Q: What is the starting design, and how does it sit on its target?

A: The target is a conserved plasmid protein from Treponema primitia, possibly just one domain: MGYEIRFLDSALEDVDSIIVYLSQFYPSTPQKFLDALERCTVNLKNNPVMYALYPDNPAFRRVVLSDYLVFYKVDEEKSLVEIYRILHGSRNLSQNIPEQGSQ

The binder is a nanobody: QVQLQESGGGLVAAGGSLRLSCAASGNLNNALLMGWYRQAPGKERELVASIARGGELIYADSVKGRFTISRDNAKNTVYLAMASLKPEDTAVYYCAALNLLYTVSGNTILSAEFYWGQGTQVTVSS

In silico complex, binder last:
């Protein structure tokens, strides 16, 4: 019944960068982020359209995880959720998200 | 079962140098992050330096210019070259590593594991 979750390479690189950044704080900080991301993927497996379309580029949906935004697409034919980017909410999103019509 | 084994600590005079090593045993291939934390008596454990598998570096402000972290991914080993040591560098130094576990396909994160070494004492005499 559930969807498969796949992180694109760009999203995996985003995770790497986020974890490196968070490691400068308390040792538990990177783990708290990863736990939140895991809960997000469980939600997406059960309800991939749970989160709203991203108004600036509706090819994507957006999840808010604390200070970070997760951008994903749903492929209904393959029962697949593809996570494209995970970005800090303060970043210039137009420079970091593919424009409308991008794959 | 991953273990981190530190070496290279000891007693050194102010202005001296030490080189810490930390080797990972077990199945810790190309950990996302390896680094060094330290804890002085009565203080919280703090980051000293970390290095990501992609090479990004972080140093605490108090050690910038004096300490150099490096990593040998083939040996799963991280090093901390410590120069111009000061009495305030006296602490137990802990090696740390963070590993992400992926599905067989490699496109989904299964879990994260954070590992600590036992610690090695560095004492800088005035």
């Amino acid at each position: 019944m559930g969807y498969e979750i796949r992180f694109l390479d760009s999203a995996l690189e985003d995770v790497d960068s986020i974890i490196v950044y968070l490691s400068q704080f308390y040792p538990s900080t990177p783990q708290k982020f990863l736990d939140a991301l895991e809960r997000c993927t469980v939600n997406l497996k059960n309800n991939p359209v749970m989160y709203a379309l991203y108004p600036d580029n509706p090819a994507f949906r957006r999840v808010v995880l604390s200070d970070y935004l997760v951008f994903y697409k749903v492929d209904e034919e393959k029962s697949l959720v593809e996570i494209y980017r995970i970005l800090h909410g303060s970043r210039n999103l137009s420079q970091n998200i593919p424009e409308q019509g991008s794959q | 079962q991953v273990q981190l084994q530190e070496s290279g600590g000891g007693l050194v005079a102010a202005g001296g140098s030490l080189r810490l090593s930390c080797a990972a045993s077990g199945n810790l291939n190309n950990a996302l992050l390896m680094g060094w934390y330290r804890q002085a008596p009565g203080k919280e454990r703090e980051l000293v330096a970390s290095i990501a598998r992609g090479g990004e570096l972080i140093y605490a402000d108090s050690v910038k210019g004096r300490f150099t972290i490096s990593r040998d991914n083939a040996k799963n080993t991280v090093y901390l070259a410590m120069a111009s040591l000061k009495p305030e560098d006296t602490a137990v130094y802990y090696c740390a590593a963070l590993n992400l576990l992926y599905t067989v396909s490699g496109n989904t994160i299964l879990s994260a594991e954070f590992y600590w070494g036992q610690g090695t004492q560095v004492t800088v005499s005035s």

All structures and binding effects here come from computation, with nothing measured in a laboratory. Numbering runs sequentially along each chain, without an antibody scheme.

The binder's CDR1 and CDR2 lie against a target helix carrying D16, I19, V20 and Q24. Its CDR3 reaches the target's L12, L34, P27 and the strand containing I5 and F7. Mutated residues are always the binder's, and the partners they touch are the target's.

Q: R53 in CDR2 forms a salt bridge with D16, while CDR3's Y102 and F114 touch L12 and P27. Is R53->Q + Y102->F + F114->M predicted to enhance affinity, reduce it or be neutral?

A: Reduce it. The mutant has no reliable placement, so contacts cannot explain the loss. The start remains the working design.

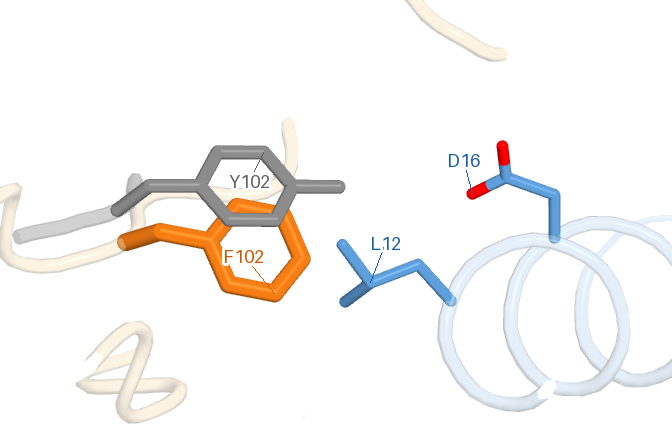
Y102->F near target L12 and D16, with the old side chain gray, the new one orange and target residues blue. Here and below, any dashes link polar atoms that lie close in one sampled model; the description keeps to bonds found in a majority of the models.

Q: In CDR2, S50 grazes S23 and E56 rests on V20; CDR3's G106 grazes L12. Can I order S50->R + E56->G + G106->M without losing binding?

A: No, predicted binding drops. The pose is again too uncertain to suggest a cause.

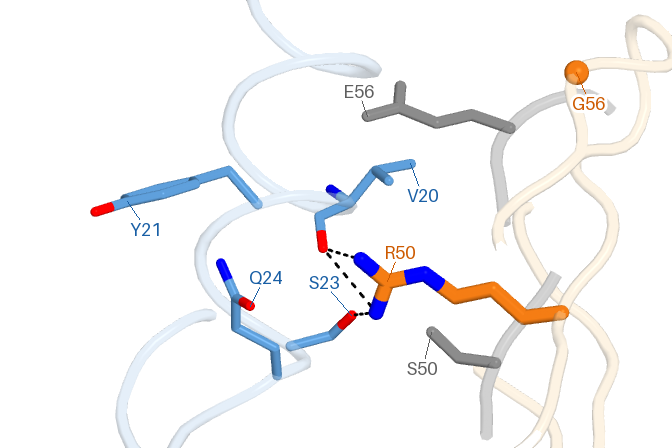
S50->R + E56->G near target V20, Y21, S23 and Q24.

Q: CDR3's N107 touches R6 and pairs backbones with F7. Would N107->D be expected to raise or lower binding?

A: Raise it, and this becomes the working design. D107 forms a salt bridge with K45 and hydrogen-bonds to I5's backbone. Binder T108 now pairs with the target strand, while binder I109 leaves L12 and V15. Either the charge pairing or the rearranged loop could explain the gain.

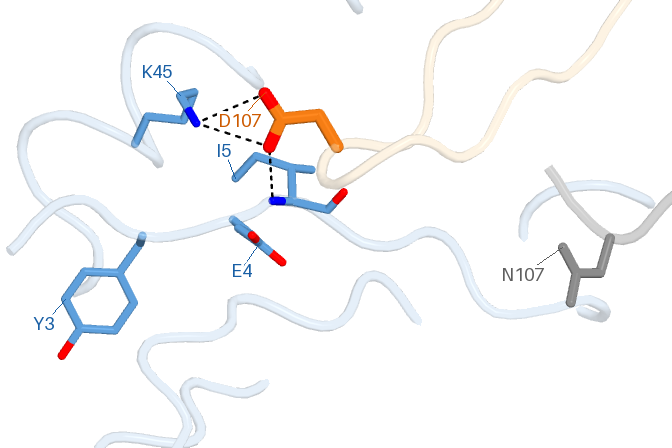
N107->D near target I5 and K45, with the old binder overlaid on the new pose.

Q: CDR2's I58 touches V20, G106 skims E4 and I5, and T108 hydrogen-bonds to the strand and touches F7. Does I58->F + G106->P + T108->I improve affinity?

A: Yes, predicted affinity improves, and all three carry forward. F58 lies against Q24, P106 grazes K45, and I108 nestles against I5, F7 and T41. Covering that largely nonpolar patch may outweigh the lost strand hydrogen bonds, though no mutation is isolated.

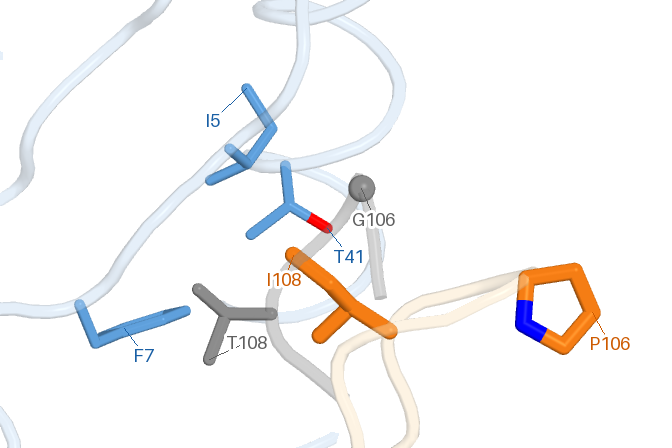
T108->I + G106->P near target I5, F7 and T41, with the old binder overlaid on the new pose.

Q: CDR3's L100 sits against V15, I19 and L34. How would you classify L100->Y?

A: As affinity-reducing, by prediction. Y100 keeps V15 and L34 and hydrogen-bonds to D16, but loses I19, and binder L110 loses its backbone bond to Q31. A large, polar-tipped ring probably suits this greasy patch less than leucine.

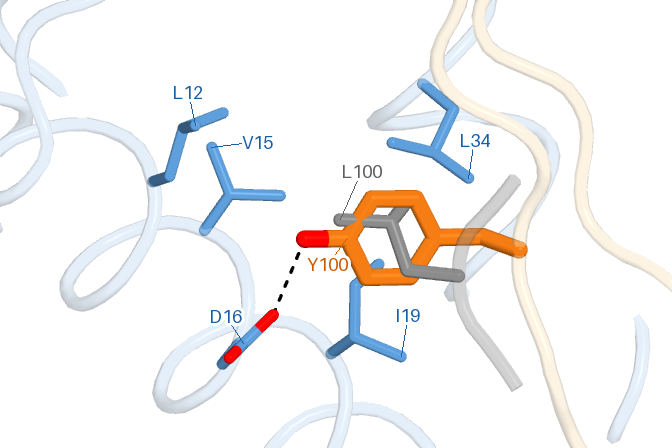
L100->Y near target V15, D16, I19 and L34.

Q: Y102 touches F7 and L12. L110 contacts L34, L37 and E38, with backbone bonds to Q31 and E38; A112 touches P30 and bonds to Q31. Is Y102->H + L110->F + A112->S safe to order?

A: No, binding is predicted to fall. The pose shifts: H102 has no stable partner, F110 reaches F7 but loses its backbone bonds, and S112 leaves P30. Binder R53 also loses its salt bridge. The blame cannot be divided.

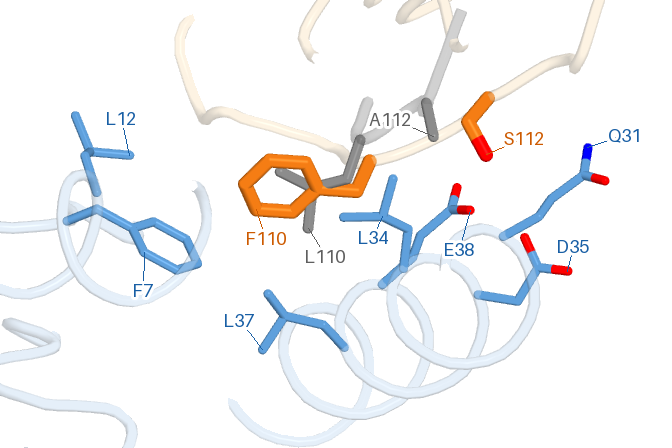
L110->F + A112->S near target F7, Q31, L34, L37 and E38.

Q: CDR1's L32 covers D16, I19 and V20, E56 now only brushes V20, and F114 rests on P27. Which way would L32->M + E56->L + F114->H move binding?

A: Sharply down, in the prediction. No dependable pose emerges to show why.

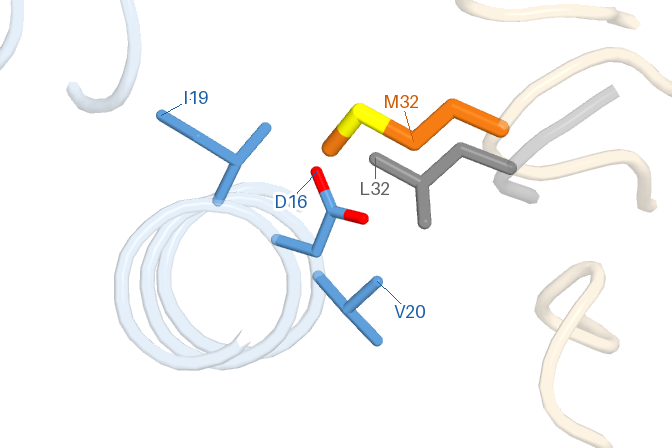
L32->M near target D16, I19 and V20.

Q: I108 lies against I5, F7 and T41. Does I108->V improve affinity?

A: No, predicted affinity is steady, so I108 stays. Valine keeps the same partners, suggesting that a slightly smaller branched side chain suffices.

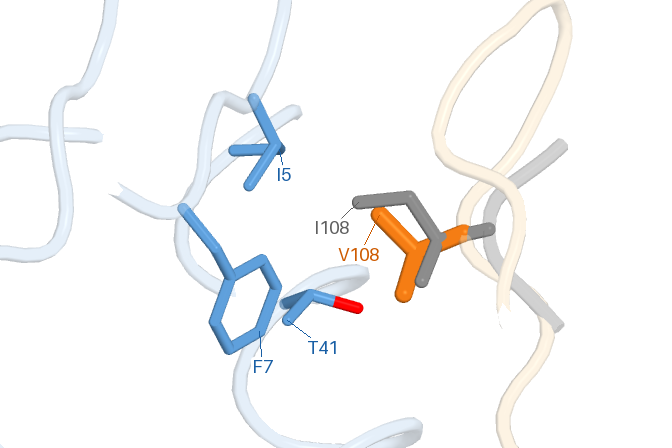
I108->V near target I5, F7 and T41.

Q: E56 brushes V20, P106 brushes K45, and CDR3's S111 brushes Q31 and L34. Is E56->W + P106->L + S111->Y enhancing, reducing or neutral?

A: It is predicted to be strongly reducing. W56 settles on V20 and Y111 on Q31, while L106 skims E4 and I5. Elsewhere, binder L100 loses V15 and binder Y102 loses F7 and L12. The added bulk may unseat CDR3.

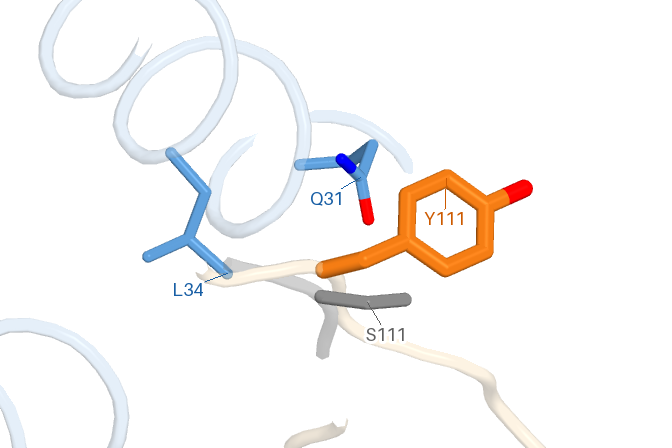
S111->Y near target Q31 and L34.

Q: F58 lies against Q24. Can I order F58->W without worrying?

A: Yes, predicted binding holds steady, though F58 stays. W58 still covers Q24 and adds a hydrogen bond to it, while binder S111 gains one to Q31. Extra hydrogen bonds may bring little when they compete with water.

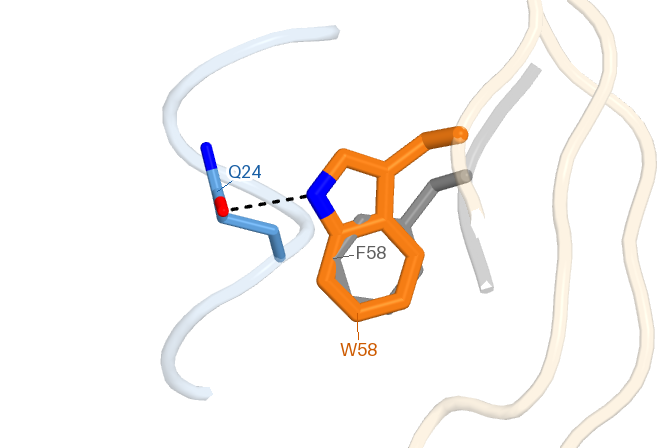
F58->W beside target Q24.

Q: CDR1's L33 touches V20, and F114 touches P27. Would L33->V + F114->Y raise or lower binding relative to the working design?

A: Raise it, the prediction says, and both carry forward. Each keeps its partner, and binder L100 loses I19, so the contacts don't explain the gain. Aromatic rings generally stack well on proline, but that applies to both F and Y.

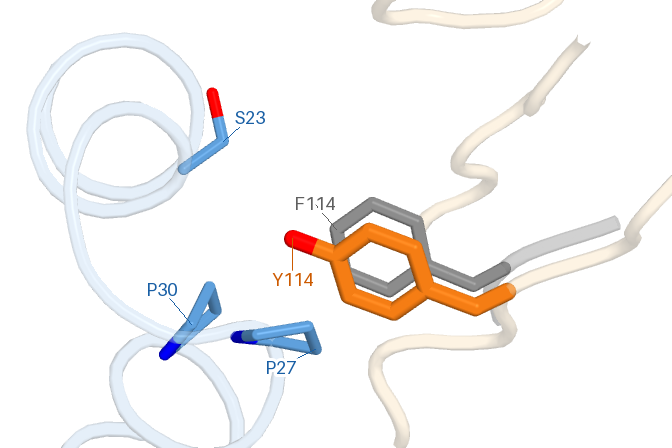
F114->Y near target S23, P27 and P30.

Q: F58 touches Q24, CDR3's L98 touches I19, and I108 covers I5, F7 and T41. Does F58->L + L98->T + I108->V improve affinity?

A: No, predicted affinity drops steeply. L58 and V108 keep their partners, but T98 leaves I19 for S23 and the backbone of P27. Binder L110 loses its bond to Q31, and binder A112 leaves P30. Since I108->V alone was neutral, suspicion falls on the other two.

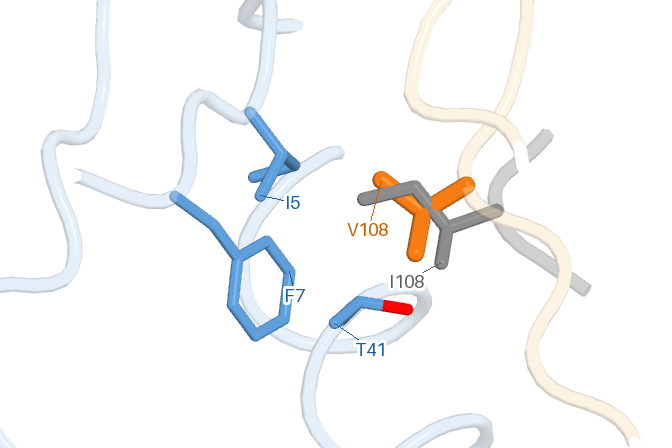
I108->V near target I5, F7 and T41.

Q: L110 rests on L34 and L37, and its backbone bonds to Q31 and E38. Where would you class L110->K?

A: Among the mutants predicted to reduce affinity. K110 merely grazes Q31, binder L100 loses L34, and binder I108 loses I5 and T41. A charge probably cannot settle on the target's leucines, which would disturb the surrounding loop.

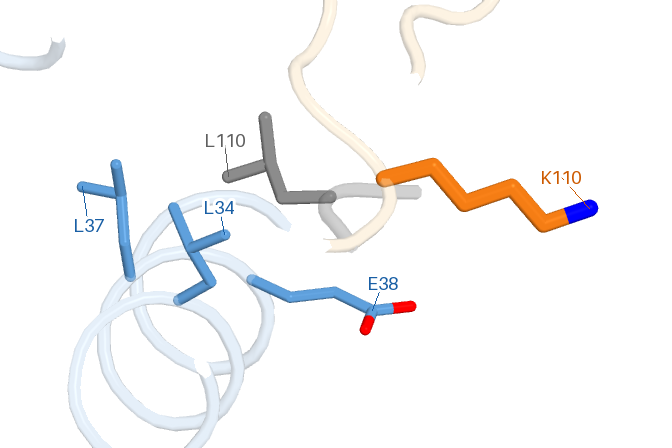
L110->K near target L34, L37 and E38.

Q: CDR1's N29 has no lasting partner, I109 skims E38, and S111 skims Q31 and L34. Could I order N29->S + I109->R + S111->R without losing binding?

A: Yes, binding is expected to hold, and the working design is unchanged. S29 stays free, R109 only skims E38, and R111 forms salt bridges with D35 and E38. These pairs may be too exposed to water to add much.

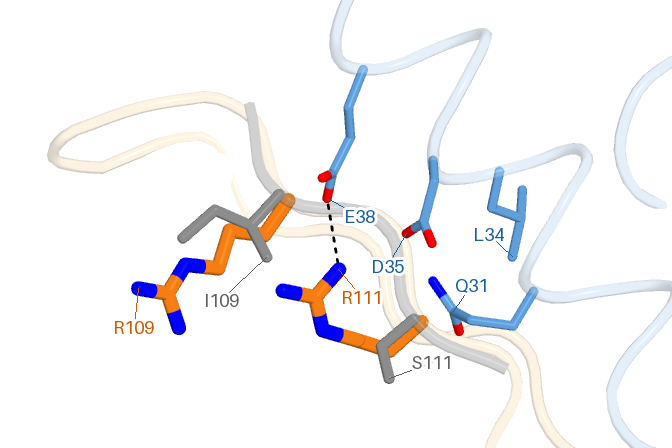
S111->R + I109->R near target Q31, L34, D35 and E38.

Q: R53 and D107 form salt bridges with D16 and K45. Would R53->K + D107->E raise or lower binding?

A: Neither, by prediction, so it isn't adopted. The charges are conserved, yet neither new residue holds a steady contact. Both bridges look dispensable here, so the earlier gain from N107->D may owe more to loop placement.

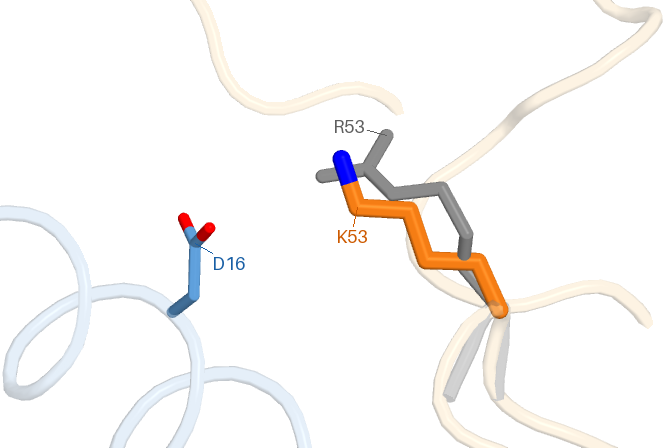
R53->K near target D16.

Q: F58 covers Q24, and L110 covers L34 and L37. Does F58->S + L110->Y improve affinity?

A: No, a large drop is predicted. S58 hardly reaches Q24. Y110 touches V15, L34 and L37 but loses the backbone bonds, while binder I108 leaves T41 and binder A112 leaves P30. Lost coverage at 58 and crowding at 110 could both contribute.

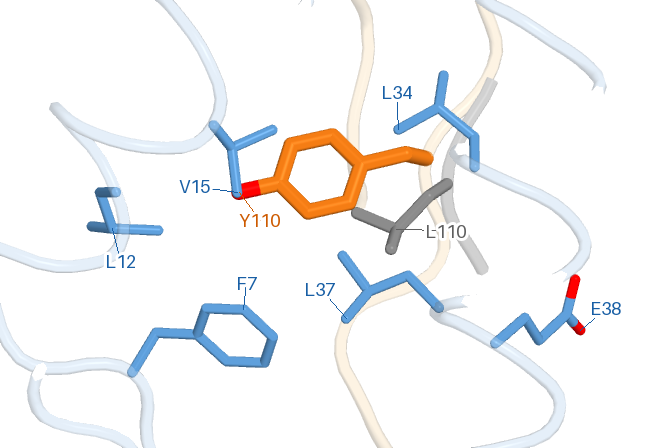
L110->Y near target V15, L34, L37 and E38.

Q: R53 pairs with D16, and I109 brushes E38. Is R53->Q + I109->V enhancing, reducing or neutral?

A: Neutral in the prediction, and it isn't kept. Q53 has no stable partner, and V109 still brushes E38. Again, the bridge to D16 seems to contribute little.

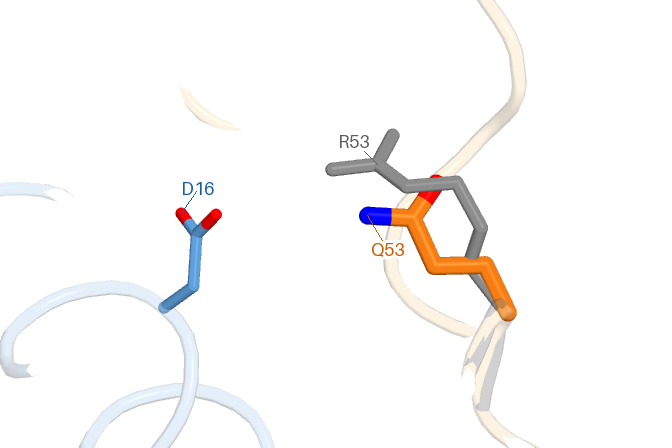
R53->Q near target D16.

Q: L110 sits on L34 and L37, S111 skims Q31 and L34, and A112 touches P30 and bonds to Q31. Can I safely order L110->R + S111->T + A112->T?

A: No, predicted binding falls sharply. R110 only grazes L34, T111 changes little, and T112 adds a hydrogen bond to Q31. Binder L98, L100 and Y102 lose I19, L34 and L12 respectively. The charge at 110 is a plausible cause, given the lysine result, but it isn't isolated.

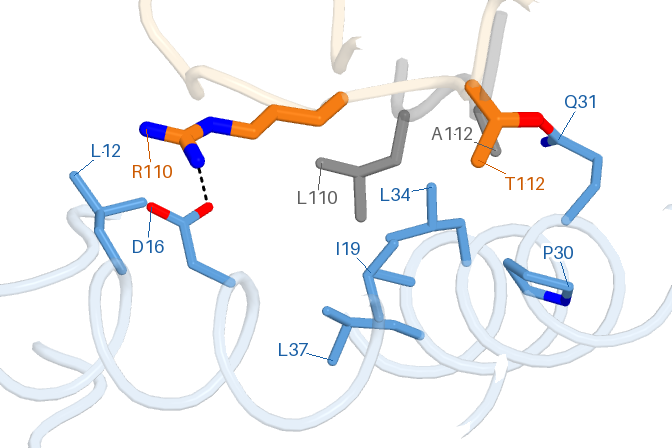
L110->R + A112->T near target P30, Q31, L34 and L37.

Q: Which design comes out best?

A: The one carrying L33->V + I58->F + G106->P + N107->D + T108->I + F114->Y, with a confidently modelled interface and far better predicted binding than the start: QVQLQESGGGLVAAGGSLRLSCAASGNLNNALVMGWYRQAPGKERELVASIARGGELFYADSVKGRFTISRDNAKNTVYLAMASLKPEDTAVYYCAALNLLYTVSPDIILSAEYYWGQGTQVTVSS

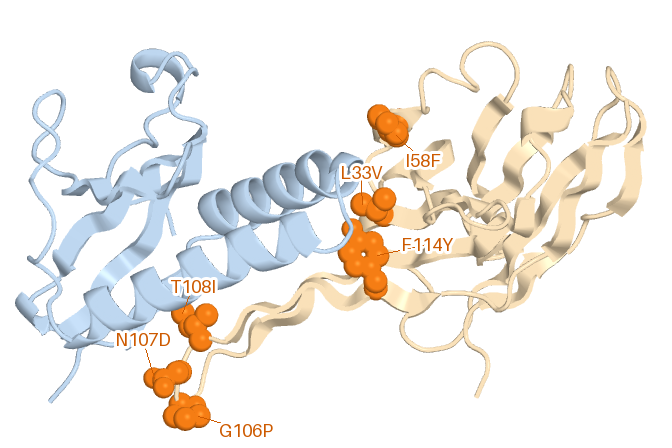
The final complex, with the target pale blue, the binder pale orange and side chains that differ from the start as orange spheres.

Q: What does this target want from a binder?

A: The predictions favor close nonpolar coverage, largely from CDR3. Keep leucine at binder 100 and 110, against the target's L34 and, for 110, L37, with the backbone of 110 bonded to Q31 and E38. Use isoleucine or valine at 108 for target I5, F7 and T41, and an aromatic at 58 for target Q24. Aspartate is favored over asparagine at 107.

With less direct evidence, they favor keeping binder L32, V33 and L98 over the target's I19 and V20, Y102 on target L12, and A112 and Y114 on the target's prolines.

Binder positions 53, 109 and 111 tolerate some change, and neither adding nor removing salt bridges there shifts predicted binding much. Avoid positive charges or rings at 110, tyrosine at 100, and trading nonpolar contacts for hydrogen bonds around the target's I19 and L34.